The target is a DUF982 domain-containing protein from Starkeya sp. ORNL1.

Target sequence: MAQIRMNPVMVCEDNGFMRTLADVEGAALFMLHQWPRRYRGTKLHIAAQLAALAAMEGSGVGTPEEFRDAFIEAAGEADILTSIEKRRVARISQQRAVKR

Starting antibody Fv, with heavy and light chains each numbered sequentially: VH: QVQLVQSGGEVKKPGASVKVSCKASGYTSTISRVSWVRQAPGQGLEWMGWIDHFFQLPNYEQKFQGRVTMTTDTSTGTAYMELRSLTSDDTAVYYCARWFTTRGSEGDEKNGAVWGQGTTVTVSS VL: DIQLTQSPDSLAVSLGERATINCKSSQSLFYERRGKNYLAWYQQKPGQPPKLLIYWASTRESGVPDRFSGSGSGTDFTLTISSLQAEDVAVYYCQQRDILRFTFGGGTKVDIK

Structure prediction before any mutation:
């Protein structure tokens, strides 16, 4: 399967190690196999799944960057973002709120 | 090169259910959703919904919510569409379809579409 | 939800003349991140599945004759057959593909006058 690149995102695995996800399929497989069970099927989780499908198909709307954004929101909800990613996400949300 | 092969036509009575299969043959380079599209005699194309092989996530057009179930068997590459509580208005040809992107010879992106041959479902009393 | 309205419902065109089919979307189909309009055109002949002609509003699928062209952006799109041939008698559909729904216009029947 062709690799579809995205800007990296770092997540915490079950074993406590960090993992860098830098392509759409890799991040989608992480969602499929390693997503915390209590956060499966949430609104954000489903939105990230849809964004992954759109990015992998390429024939409809959706970009790797839109998937990455949706993935980060879902991963934040699931508490699997690294501390660095959590701070970055918090700064982005704060910037969007001020800009309004 | 991917081909979609559908199950054979069926005649049903009102109130029955029908289940149509759609099997991908050949190799696939990209995971994509399988859409189901129907066409009543002399009418246009009506998108019914899709089912995704990767997450097994279905999405149905509101008109069919509660009457349709779309599933997939990833081990065989087969998608299924079941429509329940049939009426004569459900008489149609039912197609499965996939849309995908490939790389052209110059590295550019190209769209493609693959349609099954269609399955005629006739609902008559 | 995005609705597609095609016009006319049918048209008759003399061989060798131009046929023009319009498709109007209730919402813009232009996606800035990709820089593309996600609008496709299909040809369907009796007893056959639809055949993809045009994607991204104006890009011809491989093997589609040059007489078929797509134009438009945002909400208004046109399929043009510059010189109608006998084999072009068919029903033509526009289609949009957003992230959730892949819906079709009502179709335009093209006949030889």
């Amino acid at each position: 399967m062709a690799q579809i690149r995205m800007n990296p995102v770092m997540v915490c695995e079950d074993n406590g190690f960090m993992r860098t996800l830098a392509d759409v399929e890799g991040a989608a497989l992480f969602m499929l196999h390693q997503w915390p069970r209590r956060y499966r099927g949430t609104k954000l989780h489903i939105a990230a799944q849809l964004a992954a499908l759109a990015a992998m198909e390429g024939s409809g709307v959706g970009t790797p960057e839109e998937f990455r954004d949706a993935f980060i929101e879902a991963a934040g909800e699931a508490d699997i973002l690294t501390s660095i990613e959590k701070r970055r996400v918090a700064r982005i949300s704060q910037q969007r709120a001020v800009k309004r | 090169q991917v081909q979609l092969v559908q199950s054979g036509g069926e005649v049903k009575k009102p109130g029955a259910s029908v289940k149509v299969s759609c099997k991908a043959s050949g190799y696939t380079s990209t995971i994509s959703r399988v859409s189901w599209v129907r066409q009543a005699p002399g009418q246009g194309l009506e998108w019914m919904g899709w089912i995704d092989h990767f997450f097994q996530l279905p999405n149905y057009e509101q008109k069919f919510q509660g009457r349709v179930t779309m599933t997939t068997d990833t081990s065989t590459g087969t998608a299924y569409m079941e429509l329940r509580s049939l009426t004569s208005d459900d008489t149609a040809v039912y197609y499965c379809a996939r849309w995908f992107t490939t790389r052209g010879s110059e590295g550019d992106e190209k769209n493609g579409a693959v349609w099954g041959q269609g399955t005629t479902v006739t609902v008559s009393s | 939800d995005i609705q597609l309205t095609q016009s006319p419902d049918s048209l008759a065109v003399s061989l060798g003349e131009r046929a023009t089919i319009n498709c109007k979307s209730s919402q813009s189909l232009f996606y800035e991140r990709r820089g593309k309009n996600y609008l496709a055109w299909y040809q369907q002949k009796p007893g056959q599945p639809p055949k993809l002609l045009i994607y991204w509003a104006s890009t011809r699928e491989s093997g589609v004759p040059d007489r078929f062209s797509g134009s438009g952006s945002g909400t208004d799109f046109t399929l043009t057959i510059s010189s109608l041939q006998a084999e072009d008698v068919a029903v033509y559909y526009c289609q949009q593909r957003d992230i959730l729904r892949f819906t079709f216009g009502g179709g335009t029947k093209v006949d030889i006058k």

All structures and binding outcomes here are computed predictions, not measurements.

## Heavy P58T

The heavy P58T mutant is predicted to associate with the target about as readily as the template, the best design so far. Neither proline nor threonine makes steady contact from this spot in CDR-H2. Neighboring heavy L57 picks up target Q49, while light R97 loses a hydrogen bond to the target's S59 backbone. The starting design remains the template.

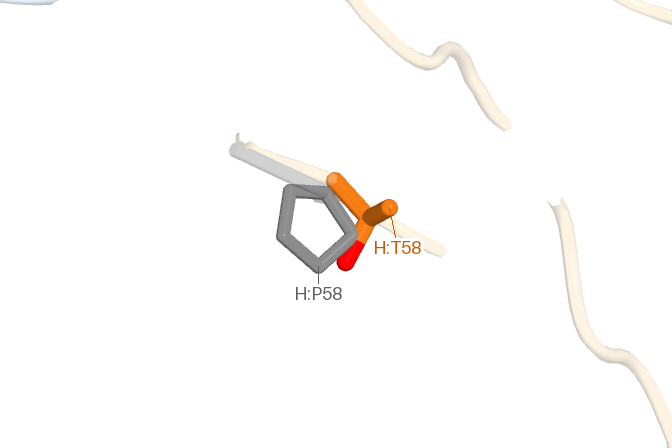
Heavy P58T, with the old side chain in gray and the new one in orange; target residues, blue in these close-ups, are too distant to appear here. Throughout, dashed lines are the polar contacts of just the one model drawn; the discussion ignores those that don't recur across predictions.

## Heavy L57S

Heavy L57S is expected to leave the antibody less able to bind. The leucine in CDR-H2 rests against L50 on a target helix, whereas serine makes no lasting contact, and heavy F55 also slips off target A52. A small polar side chain probably cannot cover this greasy patch, so leucine stays.

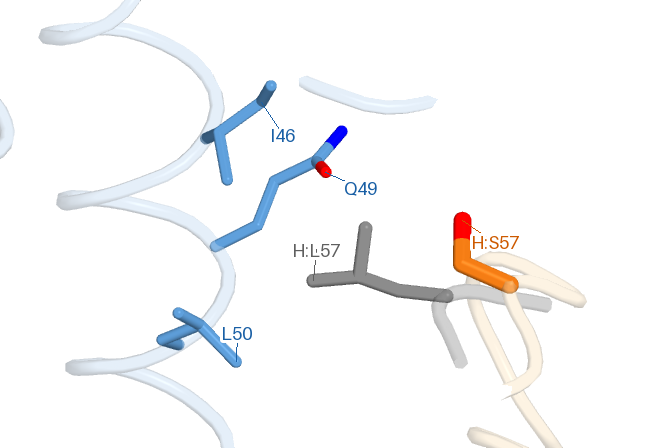
Heavy L57S beside target I46, Q49 and L50.

## Light R33V

Compared with the template, light R33V shows essentially no change in predicted affinity. This CDR-L1 arginine lies against target T63 and E66 and forms a salt bridge with D69. Valine keeps only T63, a contact that neighboring light R34 loses. The salt bridge appears dispensable, perhaps because water competes well for charges at the edge of an interface. The change is not kept.

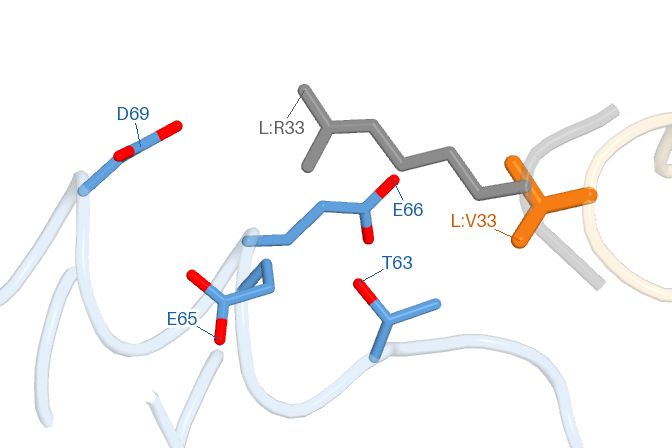
Light R33V with target T63, E65, E66 and D69.

## Light R97I

The light R97I mutant is modelled as associating less readily than the template. From CDR-L3, arginine donates a hydrogen bond to the backbone of S59 in a target loop, while isoleucine only grazes S59 and V61. Light R33 also loses target D69, and light R34 loses T63. A long polar side chain seems better suited to this loop's backbone, and arginine stays.

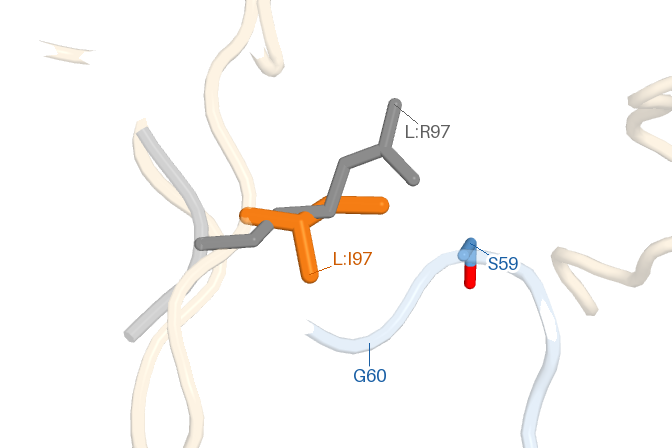
Light R97I next to target S59 and G60.

## Heavy R33F

Heavy R33F is predicted to leave the antibody far less able to bind. This CDR-H1 arginine presses against target L53 and E57, holding E57 through both a salt bridge and a backbone hydrogen bond. Phenylalanine preserves the packing but neither polar interaction, and heavy T101 loses hydrogen bonds to E57 and S59.

The light chain adjusts, with R97 pairing with target E57 and Y38 and R34 making new contacts along the target loop, though light R33 loses D69. That evidently does not compensate, and the change is dropped.

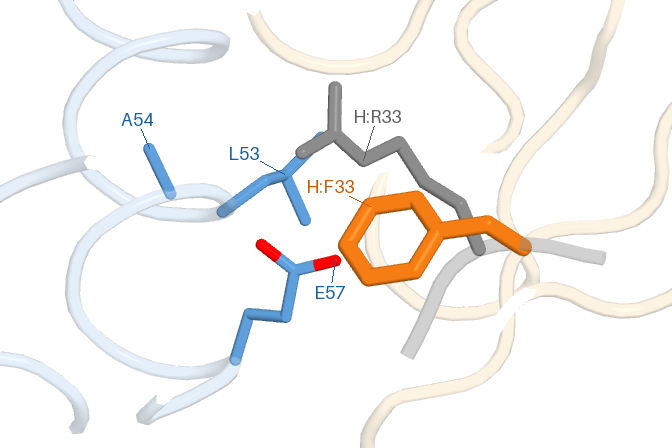
Heavy R33F facing target L53, A54 and E57.

## Heavy I31L

Against the template, heavy I31L shows about the same computed affinity. The CDR-H1 side chain trades target M1 for M56, one hydrophobic contact for another, which may be why little changes. The salt bridge between light R33 and target D69 disappears, again at no evident cost. The template keeps isoleucine.

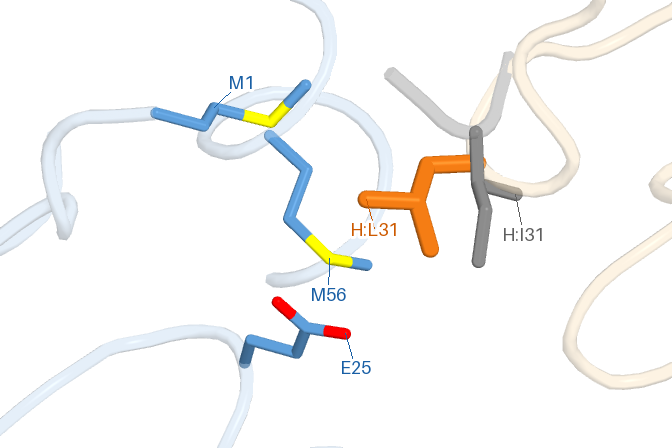
Heavy I31L among target M1, E25 and M56.

## Heavy F55P

The heavy F55P mutant is predicted to associate far less readily than the template. The CDR-H2 phenylalanine nestles among A28, L32, Q49, A52 and L53, bridging helical stretches of the target. With proline, the antibody cannot be placed reliably, so there are no new contacts to read. Proline both removes the aromatic ring and constrains the backbone, and either could be responsible. Phenylalanine stays.

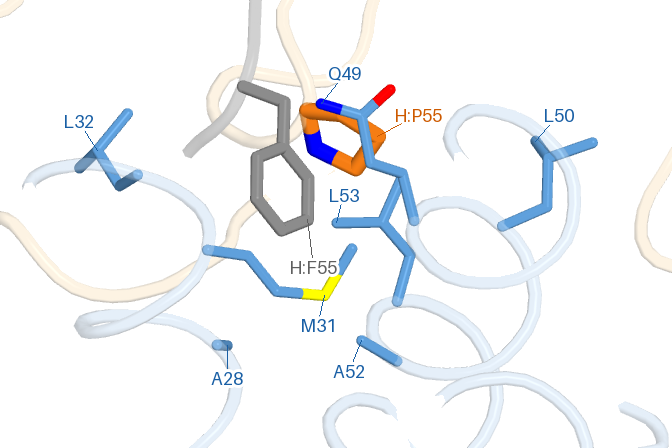
Heavy F55P overlaid on the template's pose, with target A28, M31, L32, Q49, L50, A52 and L53.

## Heavy R33N

Heavy R33N is expected to leave the antibody much less able to bind, and its position on the target becomes uncertain. Asparagine can form hydrogen bonds, but it is short and neutral. It probably cannot stretch across target L53 to E57 as arginine does, and it cannot form the salt bridge. The template is unchanged.

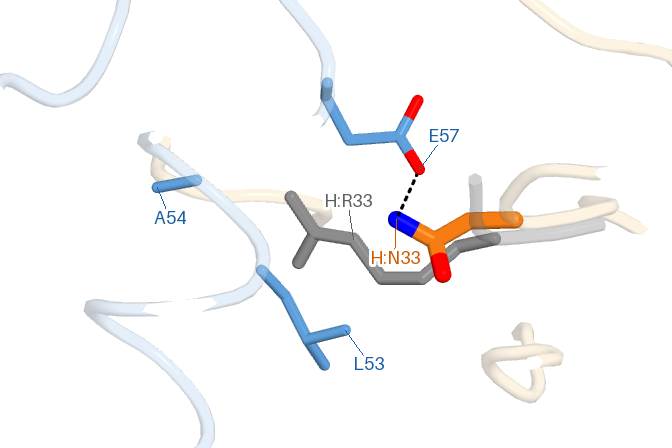
Heavy R33N near target L53, A54 and E57.

## Heavy L57F

Relative to the template, heavy L57F shows a predicted loss of affinity. Phenylalanine still touches target L50, but elsewhere heavy T101 and N111 lose their contacts with S59, and light R33 loses D69. The larger ring may nudge the antibody out of register. Taken with the serine result, this suggests that a medium-sized hydrophobic residue fits best, and leucine is retained.

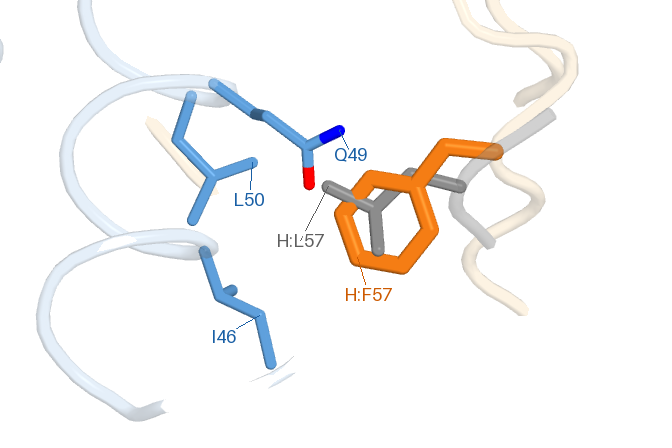
Heavy L57F alongside target I46, Q49 and L50.

## Heavy T30R

The heavy T30R mutant is modelled as associating about as readily as the template. Threonine and arginine alike only brush target M1 from this CDR-H1 position. The added charge finds no partner, which likely explains its lack of effect, and the change is not carried forward.

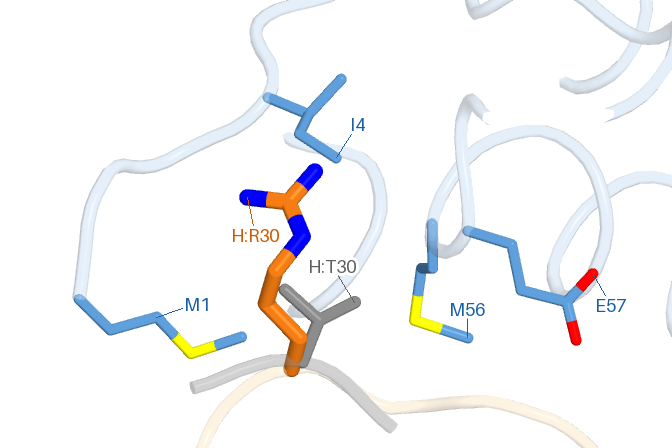
Heavy T30R with target M1, I4, M56 and E57.

## Light R97L

Light R97L is predicted to leave the antibody less able to bind. Leucine cannot make arginine's hydrogen bond to the target S59 backbone and merely skims S59 and G60, while heavy N111 also loses S59. That bond vanished harmlessly in heavy P58T, so arginine's reach or charge may be what both leucine and isoleucine lack. Arginine stays.

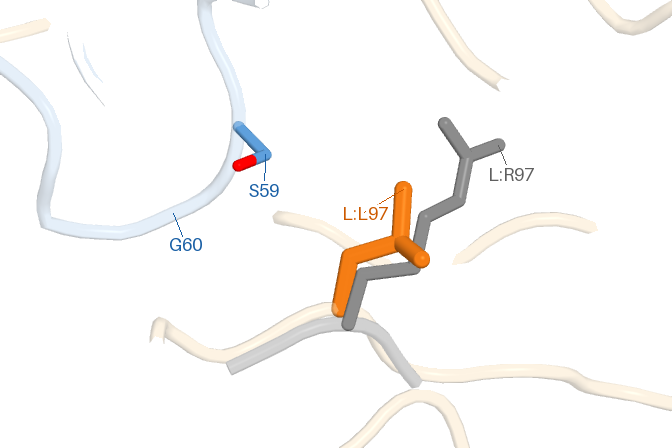
Light R97L beside target S59 and G60.

## Heavy R33L

Compared with the template, heavy R33L shows a large loss of predicted affinity, and no dependable binding arrangement emerges. Leucine could in principle cover target L53, but it offers nothing to the charge on E57. Aromatic, polar and aliphatic replacements have all fared badly, which points to arginine's long, positively charged side chain as the requirement. It is retained.

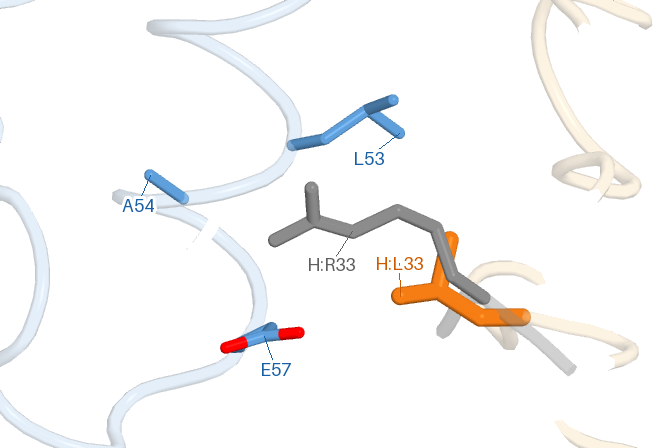
Heavy R33L near target L53, A54 and E57.

## Light I99N

The light I99N mutant is predicted to associate more readily than the template. In CDR-L3, isoleucine lies against L50, A51 and A54 on the target helix. Asparagine keeps the A54 contact and exchanges the rest for a hydrogen bond to the L50 backbone. Even a helix face with hydrophobic side chains has polar backbone atoms, and a directional bond to one seems worth more here than the lost packing. This mutant becomes the template.

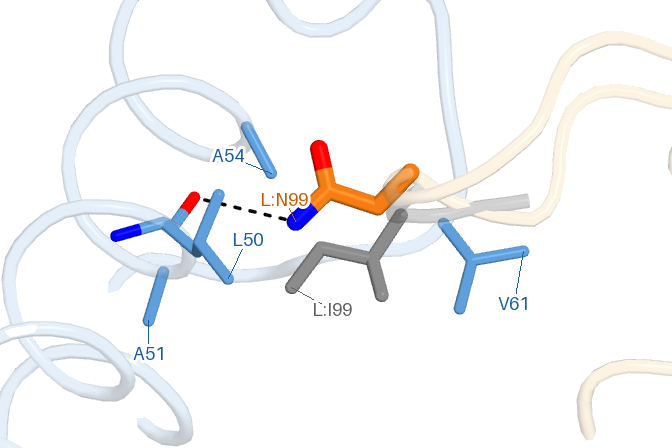
Light I99N with target L50, A51, A54 and V61.

## Heavy D52N

Heavy D52N is expected to leave the antibody far less able to bind than the new template. Both side chains contact target L53 from CDR-H2, so the direct contact does not explain the result. Elsewhere, heavy F54 loses target M56, heavy F55 loses A52 and heavy W99 loses its hydrogen bond to S59, although light R97 gains a backbone bond to G60. Aspartate's charge may help organize the antibody's own loops, and it stays.

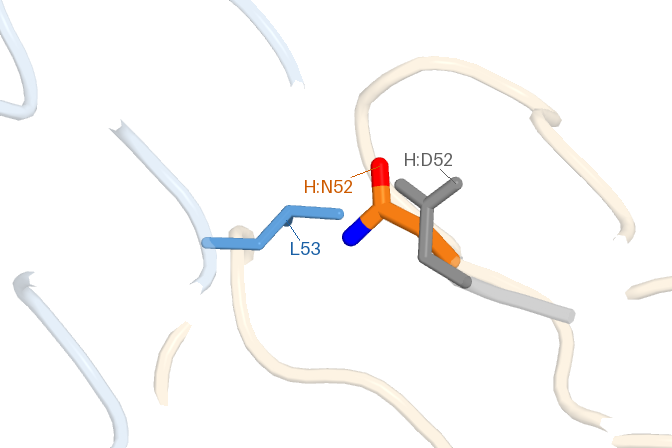
Heavy D52N against target L53.

## Light N99L

Relative to the template, light N99L shows a drop in computed affinity. Leucine leans on target L50 but gives up the backbone hydrogen bond and the A54 contact. Heavy W50 also loses target L53, and light Y31 loses a hydrogen bond to E66. Asparagine now outperforms both isoleucine and leucine, supporting the idea that its hydrogen bond matters, and it is kept.

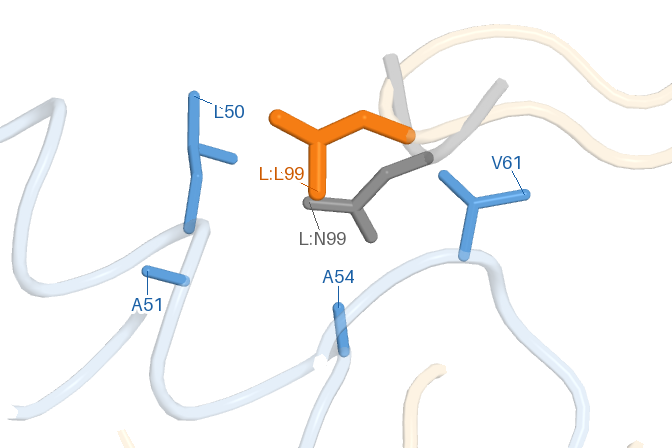
Light N99L with target L50, A51, A54 and V61.

## Heavy F100L

The heavy F100L mutant is predicted to associate more readily than the template. The CDR-H3 phenylalanine only grazes target E57 and S59, and leucine has no steady contact, so the benefit is probably indirect.

Backbone hydrogen bonds from heavy R33 and T101 to target E57, and from heavy W99 to S59, disappear. In their place, light R97 forms a salt bridge with E57 and light Y38 bonds to the S59 backbone. The smaller side chain may let the light chain settle closer to these residues. The change is kept.

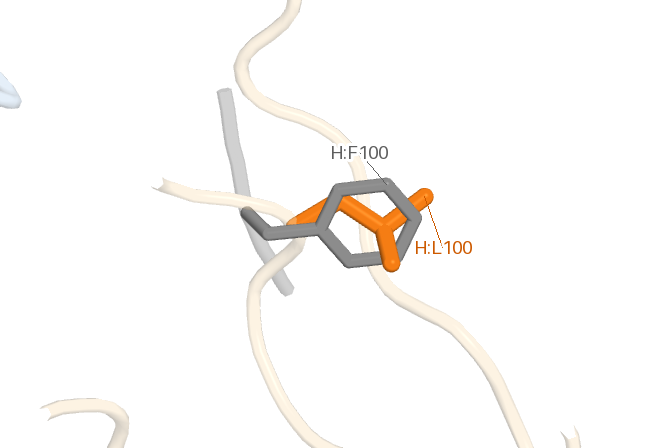
Heavy F100L, with the earlier antibody overlaid on the mutant's pose and no target residue near enough to draw.

## What this target wants

The best design overall is light I99N + heavy F100L, with a confidently modelled interface and much stronger predicted binding than the start.

Final sequence: VH: QVQLVQSGGEVKKPGASVKVSCKASGYTSTISRVSWVRQAPGQGLEWMGWIDHFFQLPNYEQKFQGRVTMTTDTSTGTAYMELRSLTSDDTAVYYCARWLTTRGSEGDEKNGAVWGQGTTVTVSS VL: DIQLTQSPDSLAVSLGERATINCKSSQSLFYERRGKNYLAWYQQKPGQPPKLLIYWASTRESGVPDRFSGSGSGTDFTLTISSLQAEDVAVYYCQQRDNLRFTFGGGTKVDIK

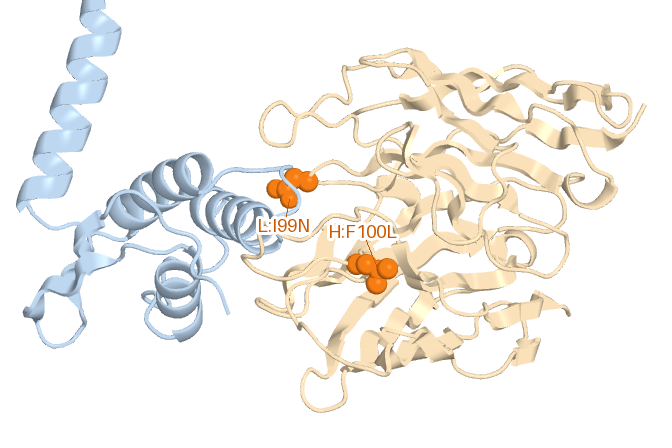
The whole final complex, with the target in pale blue, the antibody in pale orange and the changed side chains as orange spheres.

The predictions favor hydrophobic cover for the target's helices. Heavy F54 and F55 place aromatic rings against the patch around target A28 and L32, heavy W50 covers L50 and L53, and heavy 57 suits a leucine-sized residue against L50.

They also favor well-placed polar groups. Target E57 takes salt bridges from arginines at heavy 33 and light 97, the L50 backbone takes a hydrogen bond from asparagine at light 99, and light Y38 holds the loop at S59. Aspartate at heavy 52 and leucine at heavy 100 are preferred, probably for how they shape the antibody. Heavy 30, 31 and 58 and light 33 tolerate the changes tried.

The changes to avoid, by these predictions, are above all replacing heavy R33, neutralizing heavy D52 and putting proline at heavy 55. Serine or phenylalanine at heavy 57 and aliphatic side chains at light 97 or 99 are also disfavored.